# Redesigning a minibinder against a stress responsive alpha/beta barrel protein

The target was a stress responsive alpha/beta barrel protein from Lachnospiraceae, or possibly one domain of it. Its binding site lay mainly along two helical stretches, with neighboring strands and loops contributing.

Target sequence: MVKHIVLWKFQEQLDPQQRKEAGEKMREILEPLKEVIPGVISLRIETDSLDGSNRDVMLFGEYESEEALNNYAVHPAHVEAGKYVRSVTCERACFDYQVREG

Starting minibinder, 72 residues: SSAFKKLFNYYREVLREEGLYDELVRRFEEEMRNGDLSPRRMLEIIFEMLREIYEREREERGEDGDDYDYDN

Backbone model:
């Protein structure tokens, strides 16, 4: 099992209402992808960061394998969703890892 | 169904903005004439059309292997 963690800030020009709408839209177009992209176990968008956070929005994904993660990355539904995400976010950080089996 | 509706509506609008709505309708009609048009098949057709757009864009860039940031 492979885990995929992405963190972003919202772009500076977005006001609080636009940030709320952007987070909602990211959730709407990303979380259902587990239903249409094979090998995706779970996808979750988190937007209500605590005050100590230095990012505004997180994607947490779980995939059957590194191959499944790579297939997700290039899938047309994901690539198209990425265009929207880039239009509202910046300062992307990513951490991918293989789950230890013992 | 709710997740499918939201995704379908979103990608249909993407294709409309690309000027490809009539082509999408044509492909749906052809699929219906040849048999069934299932929700799964509708999404497959949409994703095929999106893939075609991306391949055309890559060819227009000269296929130099530019990194497209696909990581969400």
């Amino acid at each position: 099992m492979v885990k995929h963690i992405v963190l972003w800030k919202f772009q500076e020009q977005l006001d609080p209402q636009q940030r709320k709408e952007a987070g909602e839209k990211m959730r709407e177009i990303l979380e259902p992808l587990k239903e249409v992209i094979p090998g995706v176990i779970s996808l979750r968008i988190e937007t209500d960061s605590l005050d100590g956070s230095n990012r505004d929005v997180m994607l947490f994904g779980e995939y059957e394998s590194e191959e499944a993660l790579n297939n997700y990355a290039v899938h047309p539904a994901h690539v198209e969703a990425g265009k929207y995400v880039r239009s509202v976010t910046c300062e992307r950080a990513c951490f991918d890892y293989q789950v230890r089996e013992g | 169904s709710s997740a499918f509706k939201k995704l379908f509506n979103y990608y249909r609008e993407v294709l409309r903005e690309e000027g490809l709505y009539d082509e999408l309708v044509r492909r749906f009609e052809e699929e219906m004439r040849n048999g069934d048009l299932s929700p799964r098949r509708m999404l497959e057709i949409i994703f095929e059309m999106l893939r075609e757009i991306y391949e055309r864009e890559r060819e227009e860039r000269g296929e130099d292997g530019d990194d497209y940031d696909y990581d969400n």

All structures and binding outcomes described here were predicted computationally, not measured.

## Step 1: F47I and L50Q

Our calculations indicated that F47I with L50Q strongly disfavored complex formation. In the binder's third helix, Phe47 had rested against target Val36, His75 and Ala77, while Leu50 grazed target Pro76 and Glu80. The variant could not be placed reliably, perhaps because both substitutions removed nonpolar surface.

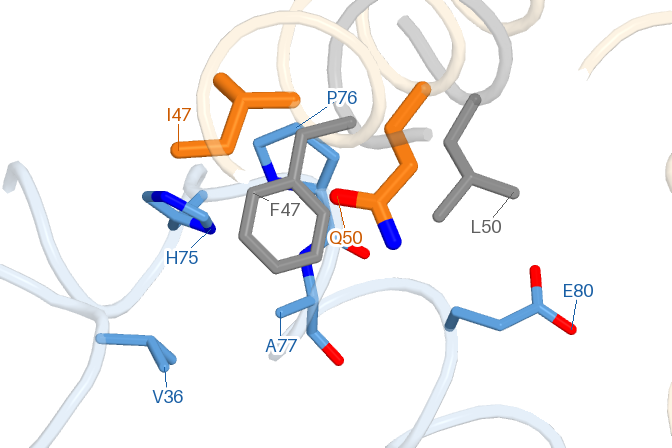
F47I and L50Q overlaid on the earlier pose near target Val36, His75 and Glu80, with old side chains gray, new ones orange and target residues blue. Here and below, any dashes link polar atoms that lie close in one sampled model; the text counts only contacts that most of the models share.

## Step 2: F47N

According to the structural model, F47N decreased binding. No dependable pose emerged, and a small polar amide was presumably a poor replacement for the ring covering target Val36 and Ala77.

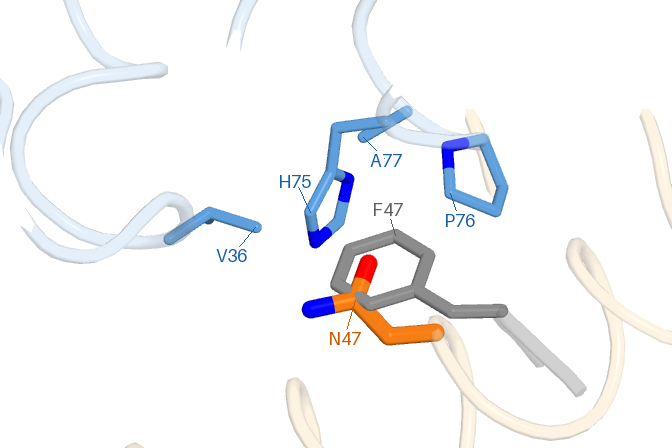
F47N beside target Val36, His75, Pro76 and Ala77.

## Step 3: F47Y

The F47Y variant's affinity was estimated to be lower than the starting design's. Its pose was also uncertain, although tyrosine added only a hydroxyl, suggesting that this patch was sensitive to shape or polarity. The starting design remained the current lead.

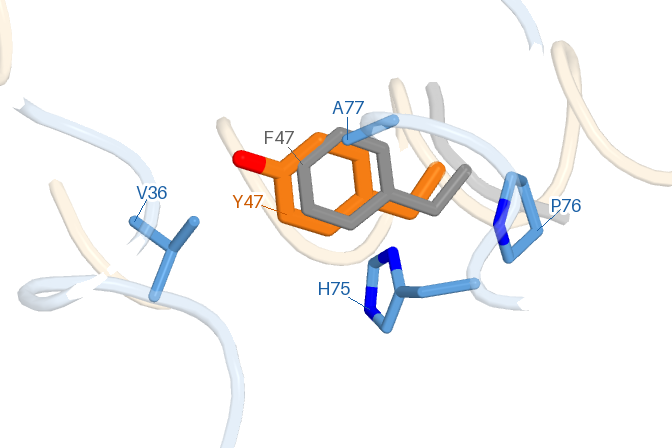
F47Y beside target Val36, His75, Pro76 and Ala77.

## Step 4: Y10F

Our calculations indicated that Y10F strongly favored complex formation. In the binder's first helix, Tyr10 had touched target Lys25 and Ile29. Phenylalanine kept both and also reached target Glu80, Ala81 and Tyr84, while binder Lys6 gained a salt bridge to target Glu28. Without a hydroxyl to desolvate, the ring probably settled more easily between the target's helices. This became the current lead.

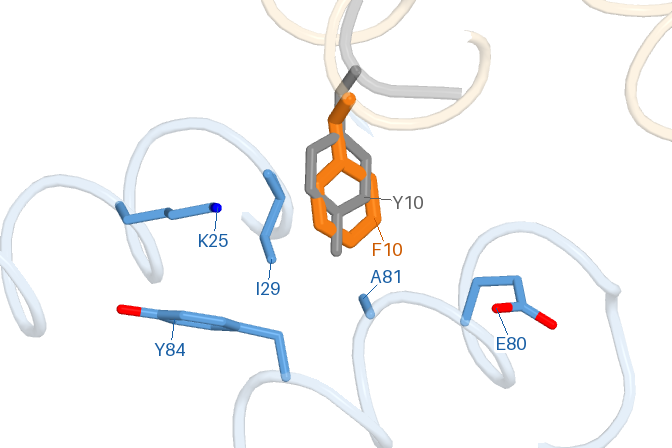
Y10F among target Lys25, Ile29, Ala81 and Tyr84.

## Step 5: Y54H and D71Y

In the structural model, Y54H with D71Y increased binding. In the third helix, His54 preserved tyrosine's contacts with target Pro76 and Val79 and its hydrogen bond to Glu80, and also packed against that glutamate. In the binder's tail, Tyr71 kept the backbone hydrogen bond and packing with target Arg92 and added contact with target His4. Binder Glu57 also gained a salt bridge to target Lys83. Neither substitution could be credited alone, and both were carried forward.

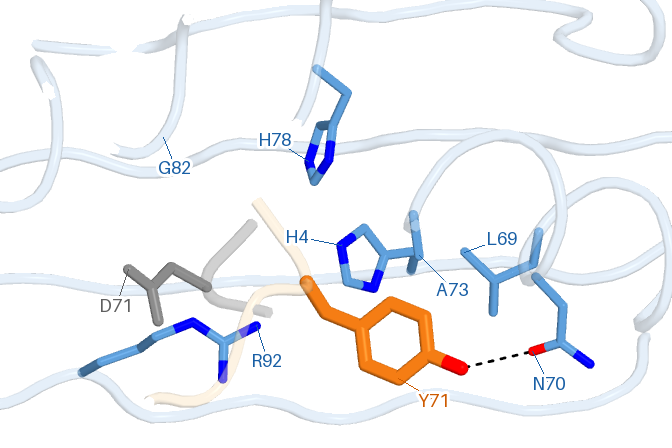
D71Y near target His4, His78 and Arg92.

## Step 6: Y11L and H54F

The affinity of the Y11L and H54F variant was estimated to be below the current lead's. Leu11, in the first helix, still touched target Ala77 and Glu80 but lacked tyrosine's hydrogen bond to the Ala77 backbone. Binder Phe54 lost histidine's hydrogen bond and packing with target Glu80. Either loss could have mattered, and the pair was dropped.

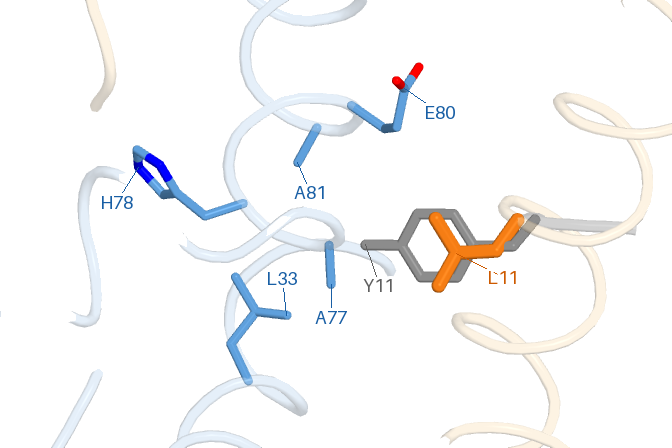
Y11L near target Leu33, Ala77 and Glu80.

## Step 7: L43N and H54D

The calculations had L43N with H54D strongly disfavoring the complex. Binder position 43, in the third helix, only brushed target Val36 before and after. Asp54 gave up histidine's contacts, save a glancing one with target Val79, and binder Glu57 now lay near target Glu80. Lost packing and crowded negative charges were plausible causes, though Asn43 may also have unsettled the binder's fold.

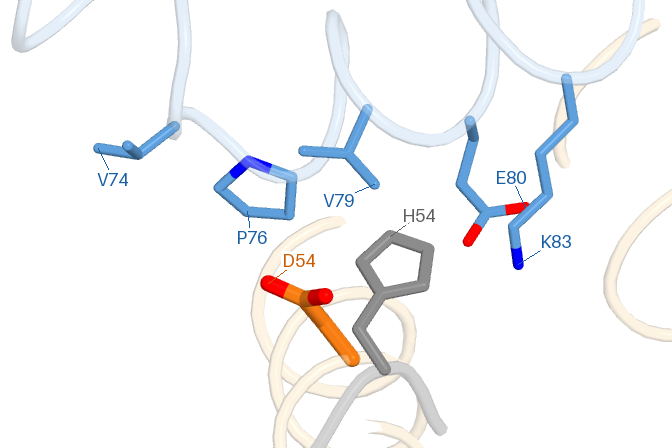
H54D near target Pro76, Val79 and Glu80.

## Step 8: E18R and I53V

According to the model, E18R with I53V left binding essentially unaffected. Neither original residue had steadily engaged the target, nor did Val53. Arg18, in the first helix, formed a salt bridge with target Glu80 but approached target Lys83, so attraction and repulsion may have cancelled. The current lead stood.

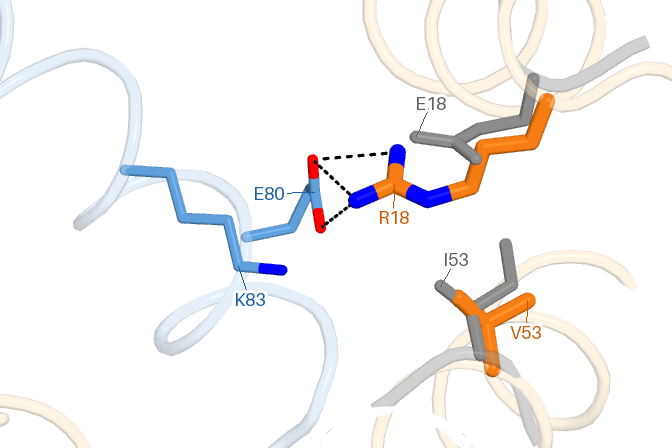
E18R and I53V with target Glu80 and Lys83.

## Step 9: A3I and F47W

With A3I and F47W, estimated affinity fell below the current lead's. Near the binder's N-terminus, Ile3 touched target Pro32 as alanine had. Trp47 retained phenylalanine's partners and added target Pro76, while binder Tyr70 traded target Ala73 for Arg86. These contacts did not explain the decline, and neither substitution was kept.

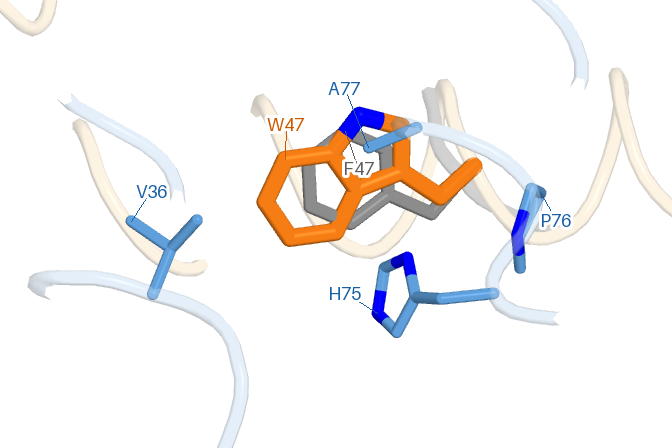
F47W beside target Val36, His75, Pro76 and Ala77.

## Step 10: Y71N

Our calculations indicated that Y71N was roughly neutral toward complex formation. Asparagine lost the ring's packing against target His4 and Arg92 but preserved the backbone hydrogen bond to Arg92, suggesting that the ring contributed little here.

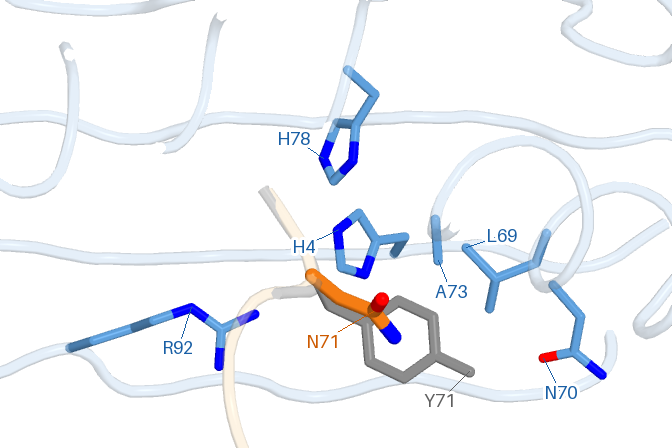
Y71N near target His4, His78 and Arg92.

## Step 11: Y71Q

Y71Q left modelled binding about the same. Again only the backbone hydrogen bond to target Arg92 survived, consistent with a position working largely through its main chain. The current lead retained Tyr71.

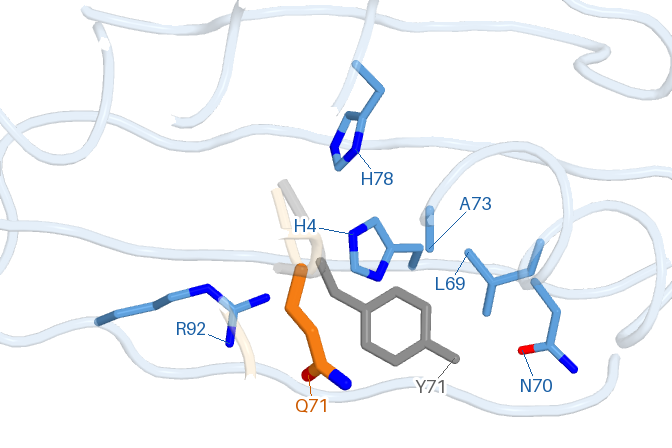
Y71Q near target His4, His78 and Arg92.

## Step 12: V14T and H54K

The V14T and H54K variant's affinity was estimated to be far lower than the current lead's. In the first helix, Thr14 only skimmed target Glu80, where valine had packed. Binder Lys54 lost histidine's packing and hydrogen bond, merely grazing target Val79, and made no salt bridge to Glu80 despite its charge. A flexible chain may have fitted less well than a ring, but the two effects were not separated.

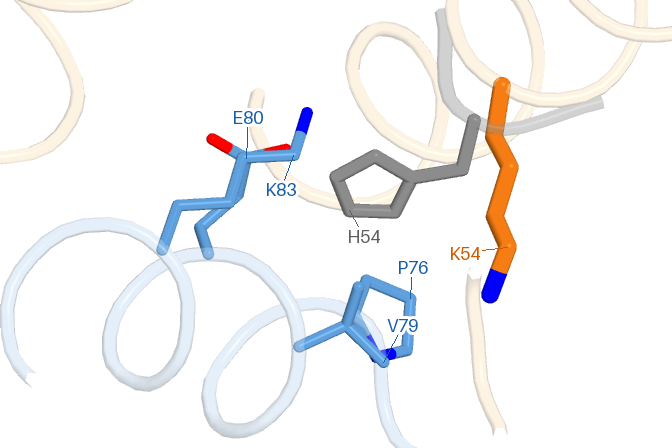
H54K near target Pro76, Val79, Glu80 and Lys83.

## Step 13: F4L and N72A

By our calculations, F4L with N72A favored complex formation. In the first helix, Leu4 leaned on target Glu35, whereas phenylalanine had had no steady partner. The binder's terminal Ala72 kept backbone hydrogen bonds to target His4, Tyr72 and His78, while its packing shifted from target Trp8, His78 and Val85 to Trp8 and Leu30.

Binder Tyr71 now reached target Trp8 and Val85, and binder Tyr70 gained a backbone hydrogen bond to target Arg92. A small nonpolar side chain may have seated the tail better, although Leu4 could also account for the gain. Both substitutions joined the current lead.

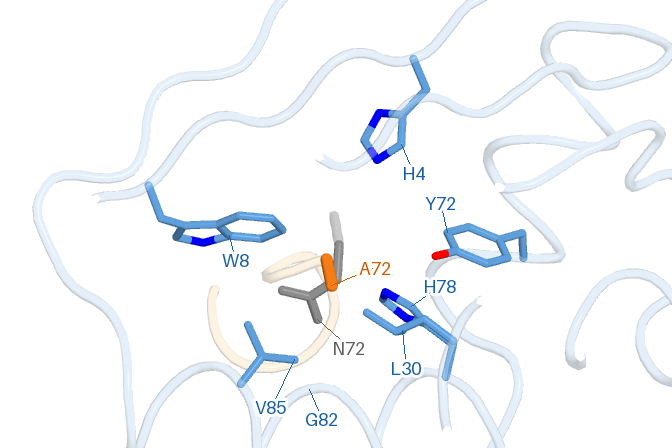
N72A among target His4, Trp8, Leu30, Tyr72 and His78.

## Step 14: A3R and E18K

According to the structural model, A3R with E18K made little difference to binding. Binder Arg3 kept alanine's contact with target Pro32 and added a salt bridge to target Glu35. Binder Lys18, replacing an unengaged glutamate, sat near the similarly charged target Lys83. Neither was adopted.

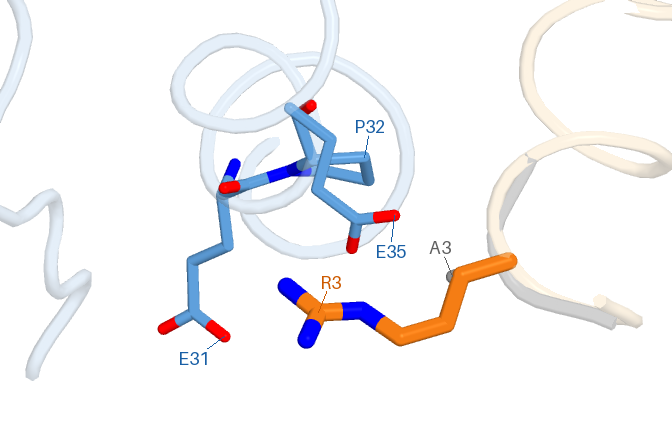
A3R near target Glu31, Pro32 and Glu35.

## Step 15: E18K and D69Y

Estimated affinity with E18K and D69Y was close to the current lead's. In the binder's fourth helix, Tyr69 kept aspartate's backbone hydrogen bond to target His78 and added packing against target Val74 and Val79. Binder Lys18 again approached target Lys83, so the new packing was perhaps offset, or simply unimportant. The current lead stood.

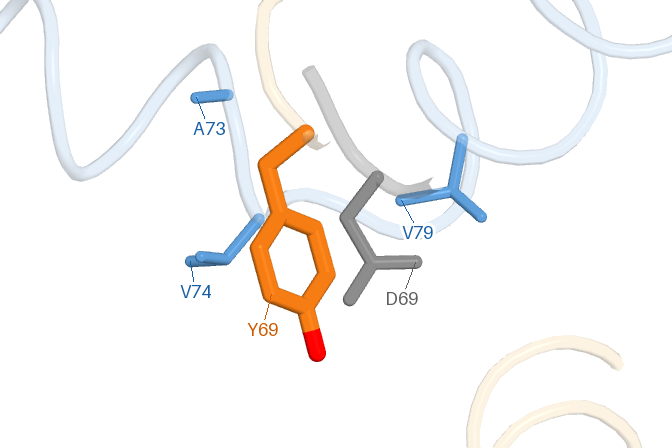
D69Y near target Ala73, Val74 and Val79.

## Step 16: A3R

Our calculations found A3R alone about neutral toward complex formation. Arginine exchanged alanine's contact with target Pro32 for a salt bridge to target Glu35. Such pairs often barely repay their desolvation cost, which could also explain step 14. The binder kept Ala3.

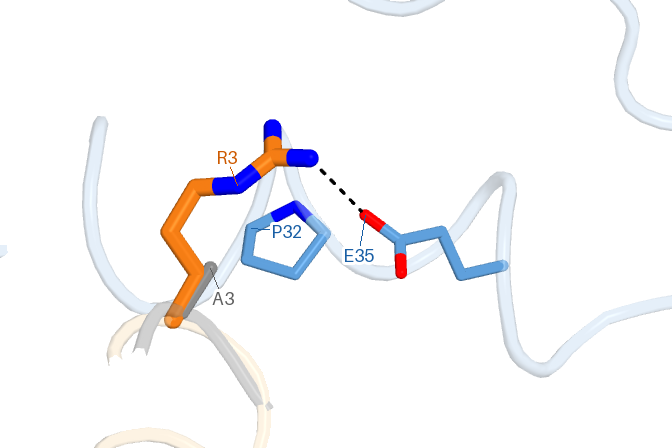
A3R beside target Pro32 and Glu35.

## What this target wants from a binder

The best design came from step 13 and carried F4L, Y10F, Y54H, D71Y and N72A. It was predicted to bind far better than the start, with a confidently modelled interface.

Final sequence: SSALKKLFNFYREVLREEGLYDELVRRFEEEMRNGDLSPRRMLEIIFEMLREIHEREREERGEDGDDYDYYA

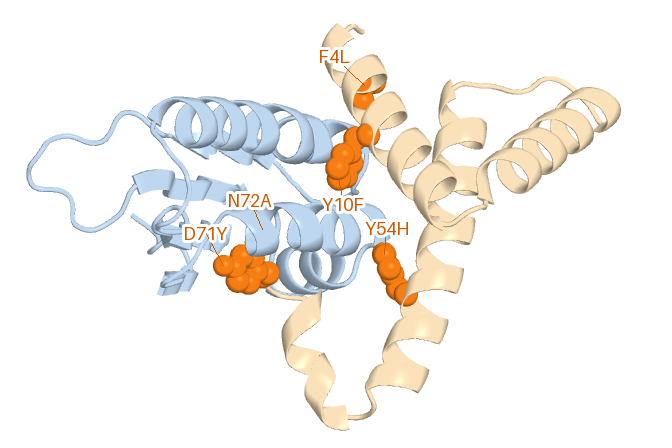
The final complex, with the target pale blue, the binder pale orange and side chains differing from the start as orange spheres.

The predictions favored phenylalanine at binder position 10, against target Lys25, Ile29 and Ala81, the only gain traced to a single substitution. They also favored phenylalanine at binder position 47, over target Val36, His75, Pro76 and Ala77. Around target Ala77 and Glu80, they preferred rings that could both pack and hydrogen bond, binder Tyr11 and His54, although that evidence came from paired substitutions. The tail was held by backbone hydrogen bonds and tolerated tyrosine, asparagine or glutamine at 71, while a small terminal alanine was favored together with Leu4.

The predictions argued against replacing binder Phe47, and against combinations that removed the hydrogen bonds at 11 and 54 or put aspartate or lysine at 54. Polar residues at binder positions 14, 43 and 50 appeared only in strongly disfavored pairs, and added salt bridges from positions 3 and 18 brought no clear predicted benefit.